Editing a minibinder against a bacterial response regulatory domain-containing protein

Target, a bacterial response regulatory domain-containing protein: MEIVTENKNTKSAILFVDDESIILMSMKSQVKQHFGEQFKYLTADSAIEAWDLLQELEEEGKSVSVIITDWSMPGMNGDEFLRKVHKSYPNIEKVIITGFADQKSVDNLNSEIGPIACLKKPWDEEELISTISQAIHD

Starting minibinder: QHMSAADAIRHRFGMQLLKILQRNPDIDPEERREYLELLYKLFTELRKTSDDKPEIQAIIEEVEEMLRALQ

The predicted pose of the binder on its target:
Amino acid sequence: MEIVTENKNTKSAILFVDDESIILMSMKSQVKQHFGEQFKYLTADSAIEAWDLLQELEEEGKSVSVIITDWSMPGMNGDEFLRKVHKSYPNIEKVIITGFADQKSVDNLNSEIGPIACLKKPWDEEELISTISQAIHD
Amino acid sequence: QHMSAADAIRHRFGMQLLKILQRNPDIDPEERREYLELLYKLFTELRKTSDDKPEIQAIIEEVEEMLRALQ
Repeated sequence: MEIVTENKNTKSAILFVDDESIILMSMKSQVKQHFGEQFKYLTADSAIEAWDLLQELEEEGKSVSVIITDWSMPGMNGDEFLRKVHKSYPNIEKVIITGFADQKSVDNLNSEIGPIACLKKPWDEEELISTISQAIHD
Repeated sequence: QHMSAADAIRHRFGMQLLKILQRNPDIDPEERREYLELLYKLFTELRKTSDDKPEIQAIIEEVEEMLRALQ
């Protein structure tokens, strides 16, 4: 019997997407401080950059557990981005963080590609960590 | 302070990142430099609109001191 060894030690990634660097770095730092070396932590400052990273990771045989994205971004907004992600990578958990989004828009997105967690800026660190913990264990 | 709502949020995240840097000496020096340069840029912009310029200036001076320590 041949044993096929899969590389079980490759860390999955958490991908943060926001066009504001201070928000990206603070969010990444809070999450990294909590989960430590359990994940790789990647940032993108646009939906386009995030998409390119997803494709690069796929080519390398690497996985993404969670995407956390801002809603309002230049170019492609987070809702359009997450629809694209859902179509190509349906198993990636999705979190949207926003300072401003109407509830109808959030509900429509959730009904189409959900479940999607939504957090408002500014978040409580405990809320962010709890949201990501739930997403990882789903 | 009478900052805009957006600037208050940025100030909060900036302070959170600064605290992480102060409490975690094992952060890679190049990563630490990148974060401190971001903080310097952020707080110099916030100082332009802040009613509490001495508070913001003190933060800038601390960030500068931390950058110098990386030399």

All structures and outcomes here are computed predictions, untested by experiment.

Trial 1. Does I20→R, in the binder's first helix, improve complementarity with the target?

Result: Yes, predicted binding improves. Isoleucine rests against target S29 alone. The longer arginine lies along target S29 and Q30, hydrogen bonds to Q33 and forms a salt bridge with E125. Matching this polar patch seems to outweigh the loss of a hydrogen bond from binder Q16 to target Q30. The variant becomes the incumbent, the best design so far, on which further edits are made.

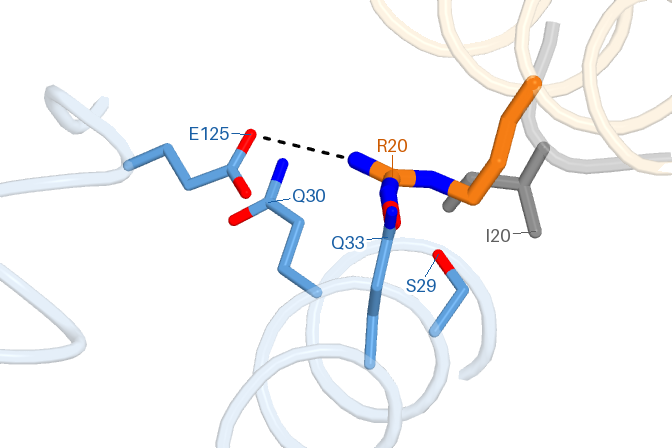
I20→R, with the old side chain gray, the new one orange, and target S29, Q30, Q33 and E125 blue. Only one of the repeated predictions is pictured each time, with dashes for its possible hydrogen bonds; only those that persist from model to model count as bonds in the text.

Trial 2. What is the binding outcome of L38→H, in the second helix?

Result: Improved binding is predicted, and the edit is kept. Leucine contacts target S21, I22 and M25, whereas histidine meets only M25. Nearby, however, binder E34 gains contact with target M25 and a salt bridge to K28, and binder E31 settles against target K32. The benefit may come from these neighbours.

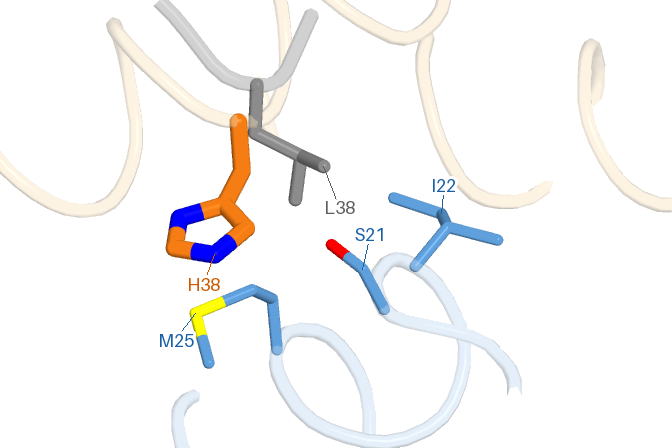
L38→H beside target S21, I22 and M25.

Trial 3. Is a variant with I9→E and R20→V in the first helix and E61→A in the third a stronger or weaker binder than the incumbent?

Result: A weaker one, by prediction, so the incumbent stays. Valine retains target S29 but is too short and nonpolar to replace arginine's links to Q33 and E125. Binder position 9 only grazes the target and 61 has no stable contact, making R20→V the likeliest cause, though it is not isolated.

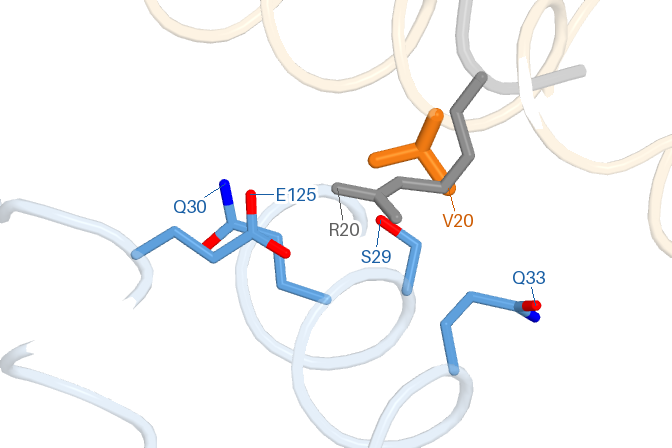
R20→V beside target S29, Q30, Q33 and E125.

Trial 4. How does R12→S, in the first helix, affect complex formation?

Result: It is predicted to leave complex formation essentially unaffected, and is not kept. The small serine gives up arginine's contact with target P122, which suggests that this contact contributes little.

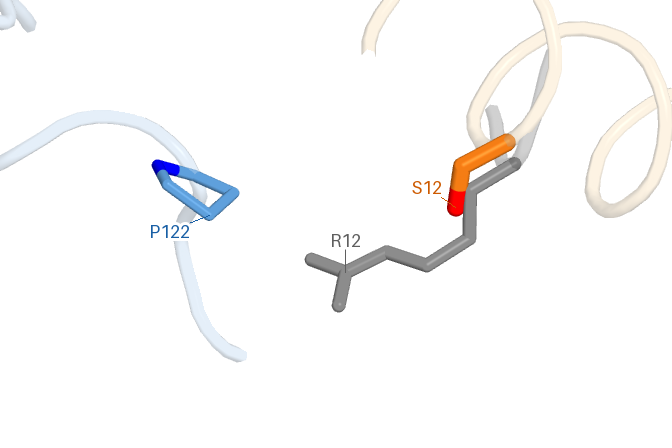
R12→S beside target P122.

Trial 5. How does a variant with I9→E, R20→V and the third-helix edit A58→S bind compared with the incumbent?

Result: It is predicted to bind more weakly and is set aside. Valine again forfeits the bonds to target Q33 and E125, and binder E34 loses its salt bridge to target K28. New contacts, including binder L17 with target M25 and binder N24 with target Q33, apparently fail to compensate. Suspicion again falls on valine, without proof.

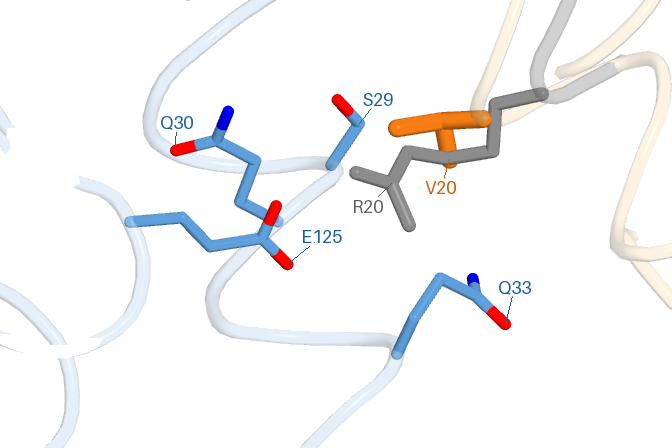
R20→V with target S29, Q30, Q33 and E125.

Trial 6. Do R10→S in the first helix and E34→I and H38→W in the second improve complementarity?

Result: No, predicted binding worsens greatly, and the incumbent stands. The variant cannot be placed reliably on the target, so its contacts are unknown. The edits remove the side chains that form salt bridges with target E20 and K28, and put a bulky ring at a position facing M25. Any of these could contribute.

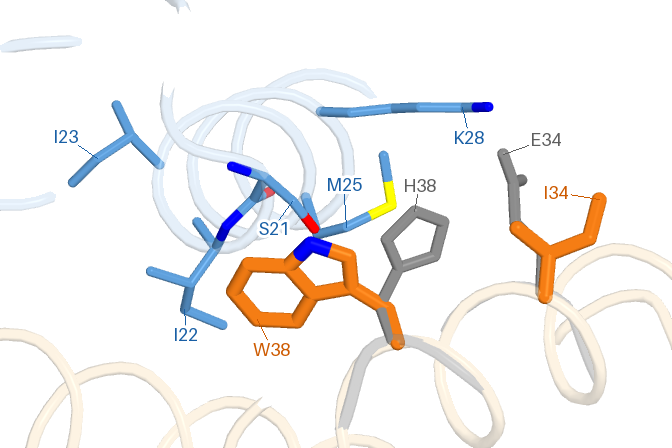
H38→W and E34→I, overlaid on the incumbent's pose, with target S21, I22, I23, M25 and K28.

Trial 7. What is the binding outcome of H38→F alone?

Result: Severely impaired binding is predicted, so histidine stays. Phenylalanine adds target S21 and I22 to the contact with M25, but binder E34 loses its salt bridge to target K28. The larger ring may fit this spot poorly, even though it touches more residues.

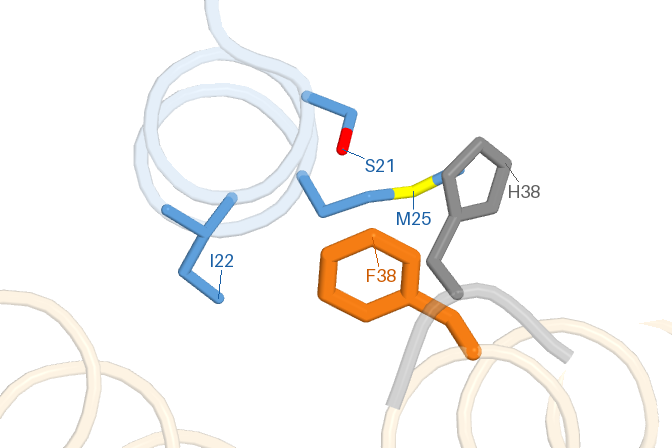
H38→F beside target S21, I22 and M25.

Trial 8. Does R12→Y, together with the loop edits M3→F and D26→G, make a stronger or weaker binder?

Result: A stronger binder is predicted, and all three edits carry forward. Tyrosine lies against target P122, as arginine does, and neither loop position has a lasting target contact before or after. Aromatic rings often stack well on proline, but the contacts do not explain the gain or single out an edit.

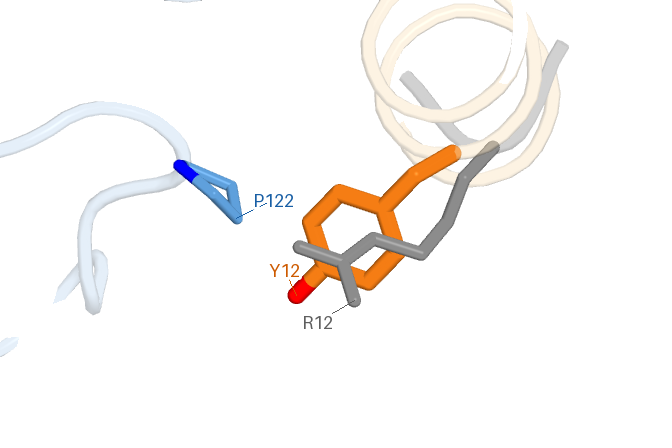
R12→Y beside target P122.

Trial 9. How do R10→T in the first helix and E34→K and Y35→F in the second affect complex formation?

Result: Complex formation is predicted to be strongly disfavoured, and the edits are dropped. No dependable bound arrangement emerges. Threonine cannot replace the salt bridge to target E20, lysine puts a positive charge where glutamate pairs with target K28, and phenylalanine removes the hydroxyl from a ring resting on target M25 and S29. The charge changes are plausible causes, but their effects cannot be separated.

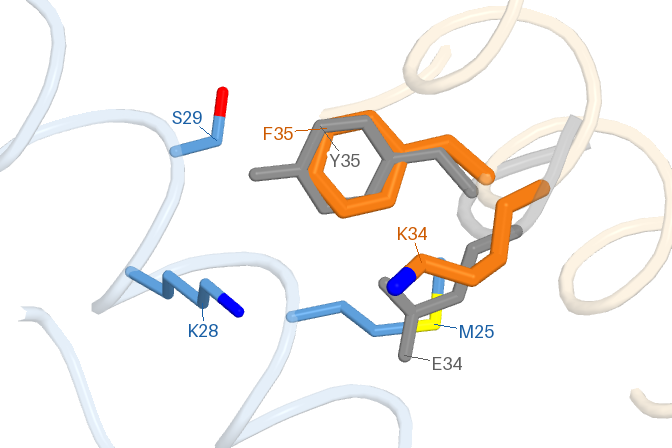
Y35→F and E34→K with target M25, K28 and S29.

Trial 10. How does the variant with only I9→E bind compared with the incumbent?

Result: It is predicted to bind more tightly and becomes the incumbent. Isoleucine just brushes target I23, while glutamate brushes both I23 and K121. A polar side chain may suit this edge of the interface, though such faint contacts explain little. The result also suggests that I9→E is not the harmful edit in trials 3 and 5.

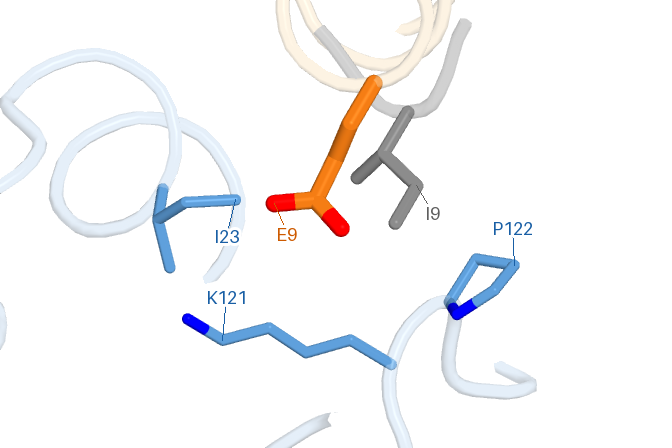
I9→E beside target I23, K121 and P122.

Trial 11. Do R20→L, H38→F and the third-helix edit M66→A improve complementarity?

Result: No, modelled binding worsens, and none is kept. Leucine touches target S29, Q30 and Q33 but cannot make arginine's polar bonds, although binder R23 now pairs with target E125. Phenylalanine, already unfavourable alone, again meets target S21, I22 and M25. Binder position 66 has no stable contact, so the other two edits are likelier causes.

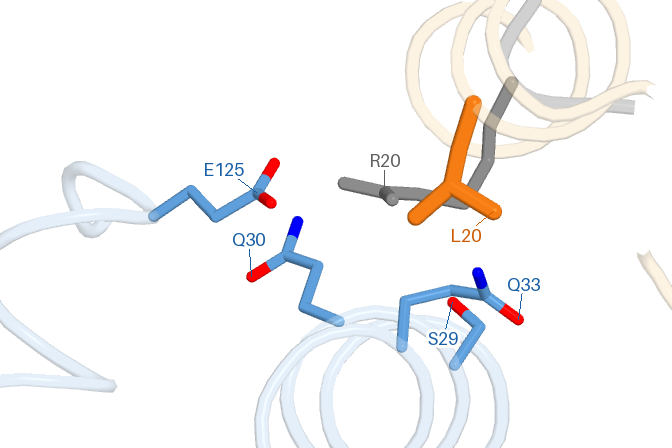
R20→L beside target S29, Q30, Q33 and E125.

Trial 12. What is the binding outcome of Y12→L, in the first helix?

Result: Impaired binding is predicted, so tyrosine stays. In the incumbent it only skims target P122, and leucine makes no persistent contact. The ring may be useful here, but so small a change in contact does not fully explain the loss.

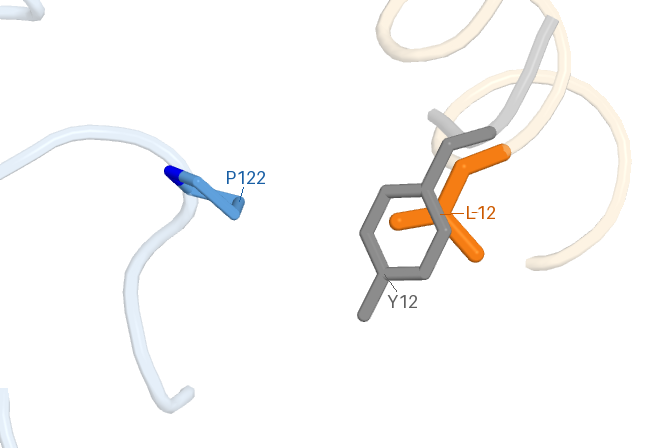
Y12→L beside target P122.

Trial 13. Does E31→Y, in the second helix, give a stronger or weaker binder than the incumbent?

Result: A much weaker one is predicted, and the edit is rejected. Glutamate both lies against target K32 and forms a salt bridge with it. Tyrosine touches target K28 and K32 but offers neither lysine a negative charge, which probably accounts for the loss.

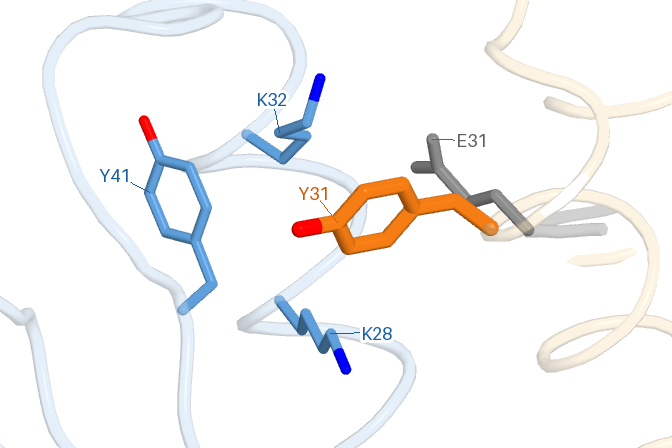
E31→Y beside target K28, K32 and Y41.

Trial 14. How does H38→V, in the second helix, affect complex formation?

Result: Complex formation is predicted to be favoured, and valine joins the incumbent. It contacts target S21, I22 and M25, where histidine meets only M25. Leucine and phenylalanine reach the same three residues yet fare worse than histidine in earlier designs. Size and shape therefore seem decisive: compact valine may cover this largely nonpolar patch without crowding it.

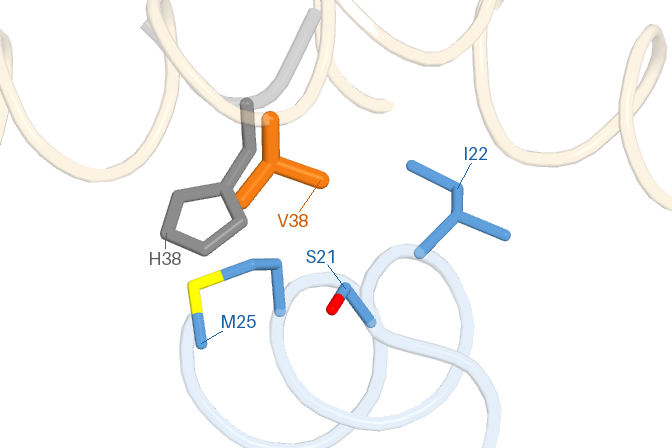
H38→V beside target S21, I22 and M25.

Trial 15. How does the variant with F13→I, in the first helix, bind compared with the incumbent?

Result: It is expected to bind about as well, and phenylalanine stays. The ring contacts target I23, S26, P122 and W123, while isoleucine retains only W123. Binder R10 also loses contact with target I22, but binder E9 no longer sits close to the like-charged target E20. That relief might offset the losses, or the lost contacts may matter little.

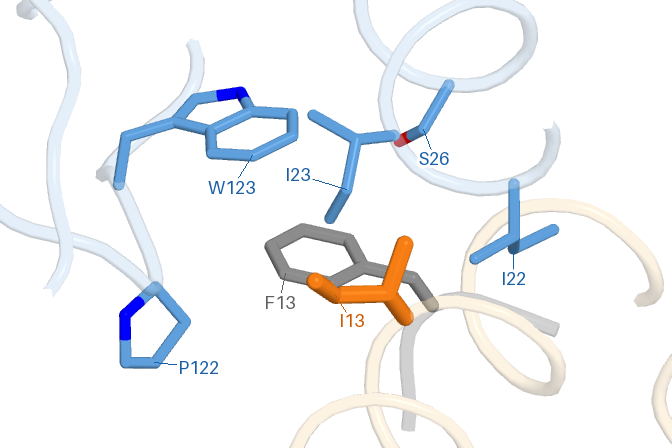
F13→I beside target I22, I23, S26, P122 and W123.

Trial 16. Does E31→F, in the second helix, improve complementarity?

Result: No, predicted binding worsens sharply, and glutamate stays. Like tyrosine, phenylalanine lies against target K28 and K32 and gives up the salt bridge to K32. Two single edits now suggest that aromatic packing cannot replace this charge pair.

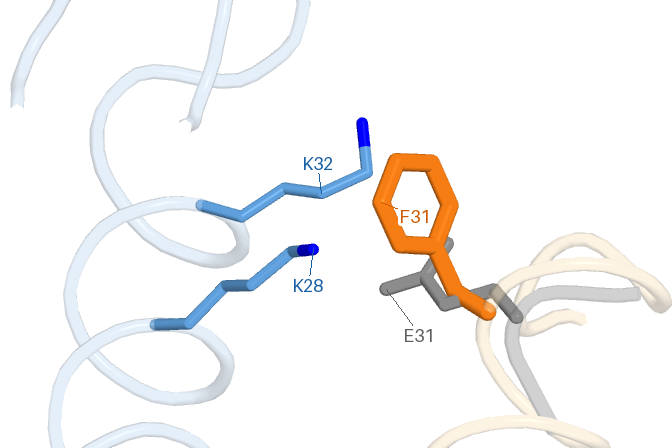
E31→F beside target K28 and K32.

Trial 17. What is the binding outcome of R20→N, in the first helix?

Result: Impaired binding is predicted, so arginine stays. Asparagine hydrogen bonds to target S29 but loses Q30, Q33 and E125. Polarity alone appears insufficient without arginine's reach and positive charge.

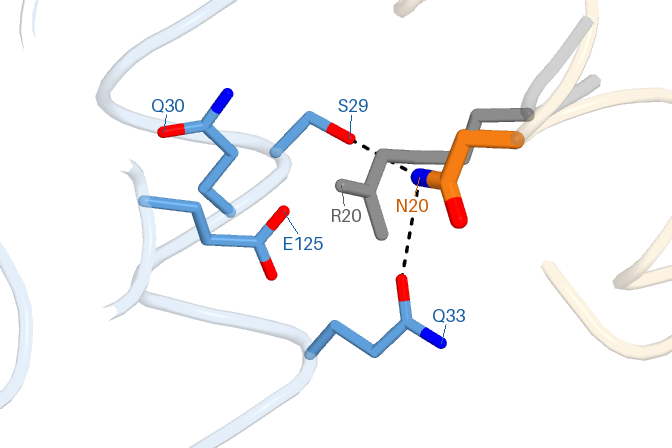
R20→N beside target S29, Q30, Q33 and E125.

Trial 18. Does E9→Q, in the first helix, make a stronger or weaker binder?

Result: Neither; predicted binding is about equivalent, and the incumbent stays. Glutamate rests against target K121 but sits near the negative E20. Neutral glutamine avoids that repulsion and only grazes target I23, K121 and P122. The effects may cancel, and a negative charge seems unnecessary here.

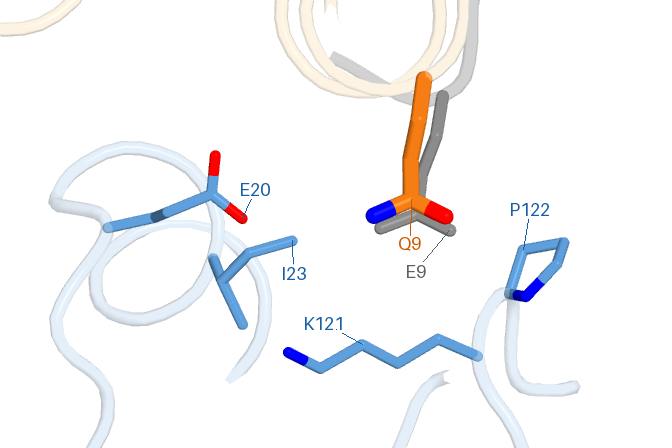
E9→Q beside target E20, I23, K121 and P122.

The best design overall comes from trial 14 and is predicted to bind far better than the start, with a confidently modelled interface. It carries M3→F, I9→E, R12→Y, I20→R, D26→G and L38→V.

Final sequence: QHFSAADAERHYFGMQLLKRLQRNPGIDPEERREYLEVLYKLFTELRKTSDDKPEIQAIIEEVEEMLRALQ

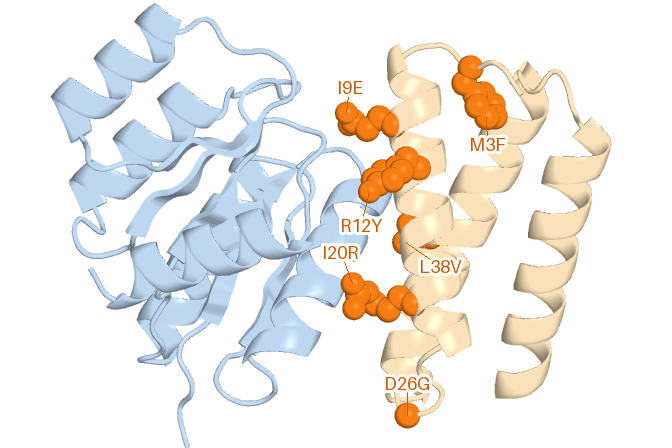
The whole final complex, with the target pale blue, the binder pale orange and side chains that differ from the start as orange spheres.

The predictions favour a binder whose first two helices pair with the target's charges. The best evidence is for a long, positive side chain at binder position 20, reaching target Q33 and E125, and an acidic one at 31, facing target K32. Binder R10 and E34 pair with target E20 and K28 respectively and look worth keeping, though they are only edited in combinations.

For packing, the predictions favour compact valine at binder position 38, against target S21, I22 and M25, with binder Y35 and L42 also covering that patch. Binder position 13 accepts phenylalanine or isoleucine against target W123. At the binder's edge, glutamate or glutamine suits position 9, and tyrosine does better than leucine at 12. The choices predicted to weaken binding are shorter, uncharged residues at 20, aromatic rings at 31, and phenylalanine, or possibly anything bulkier, at 38.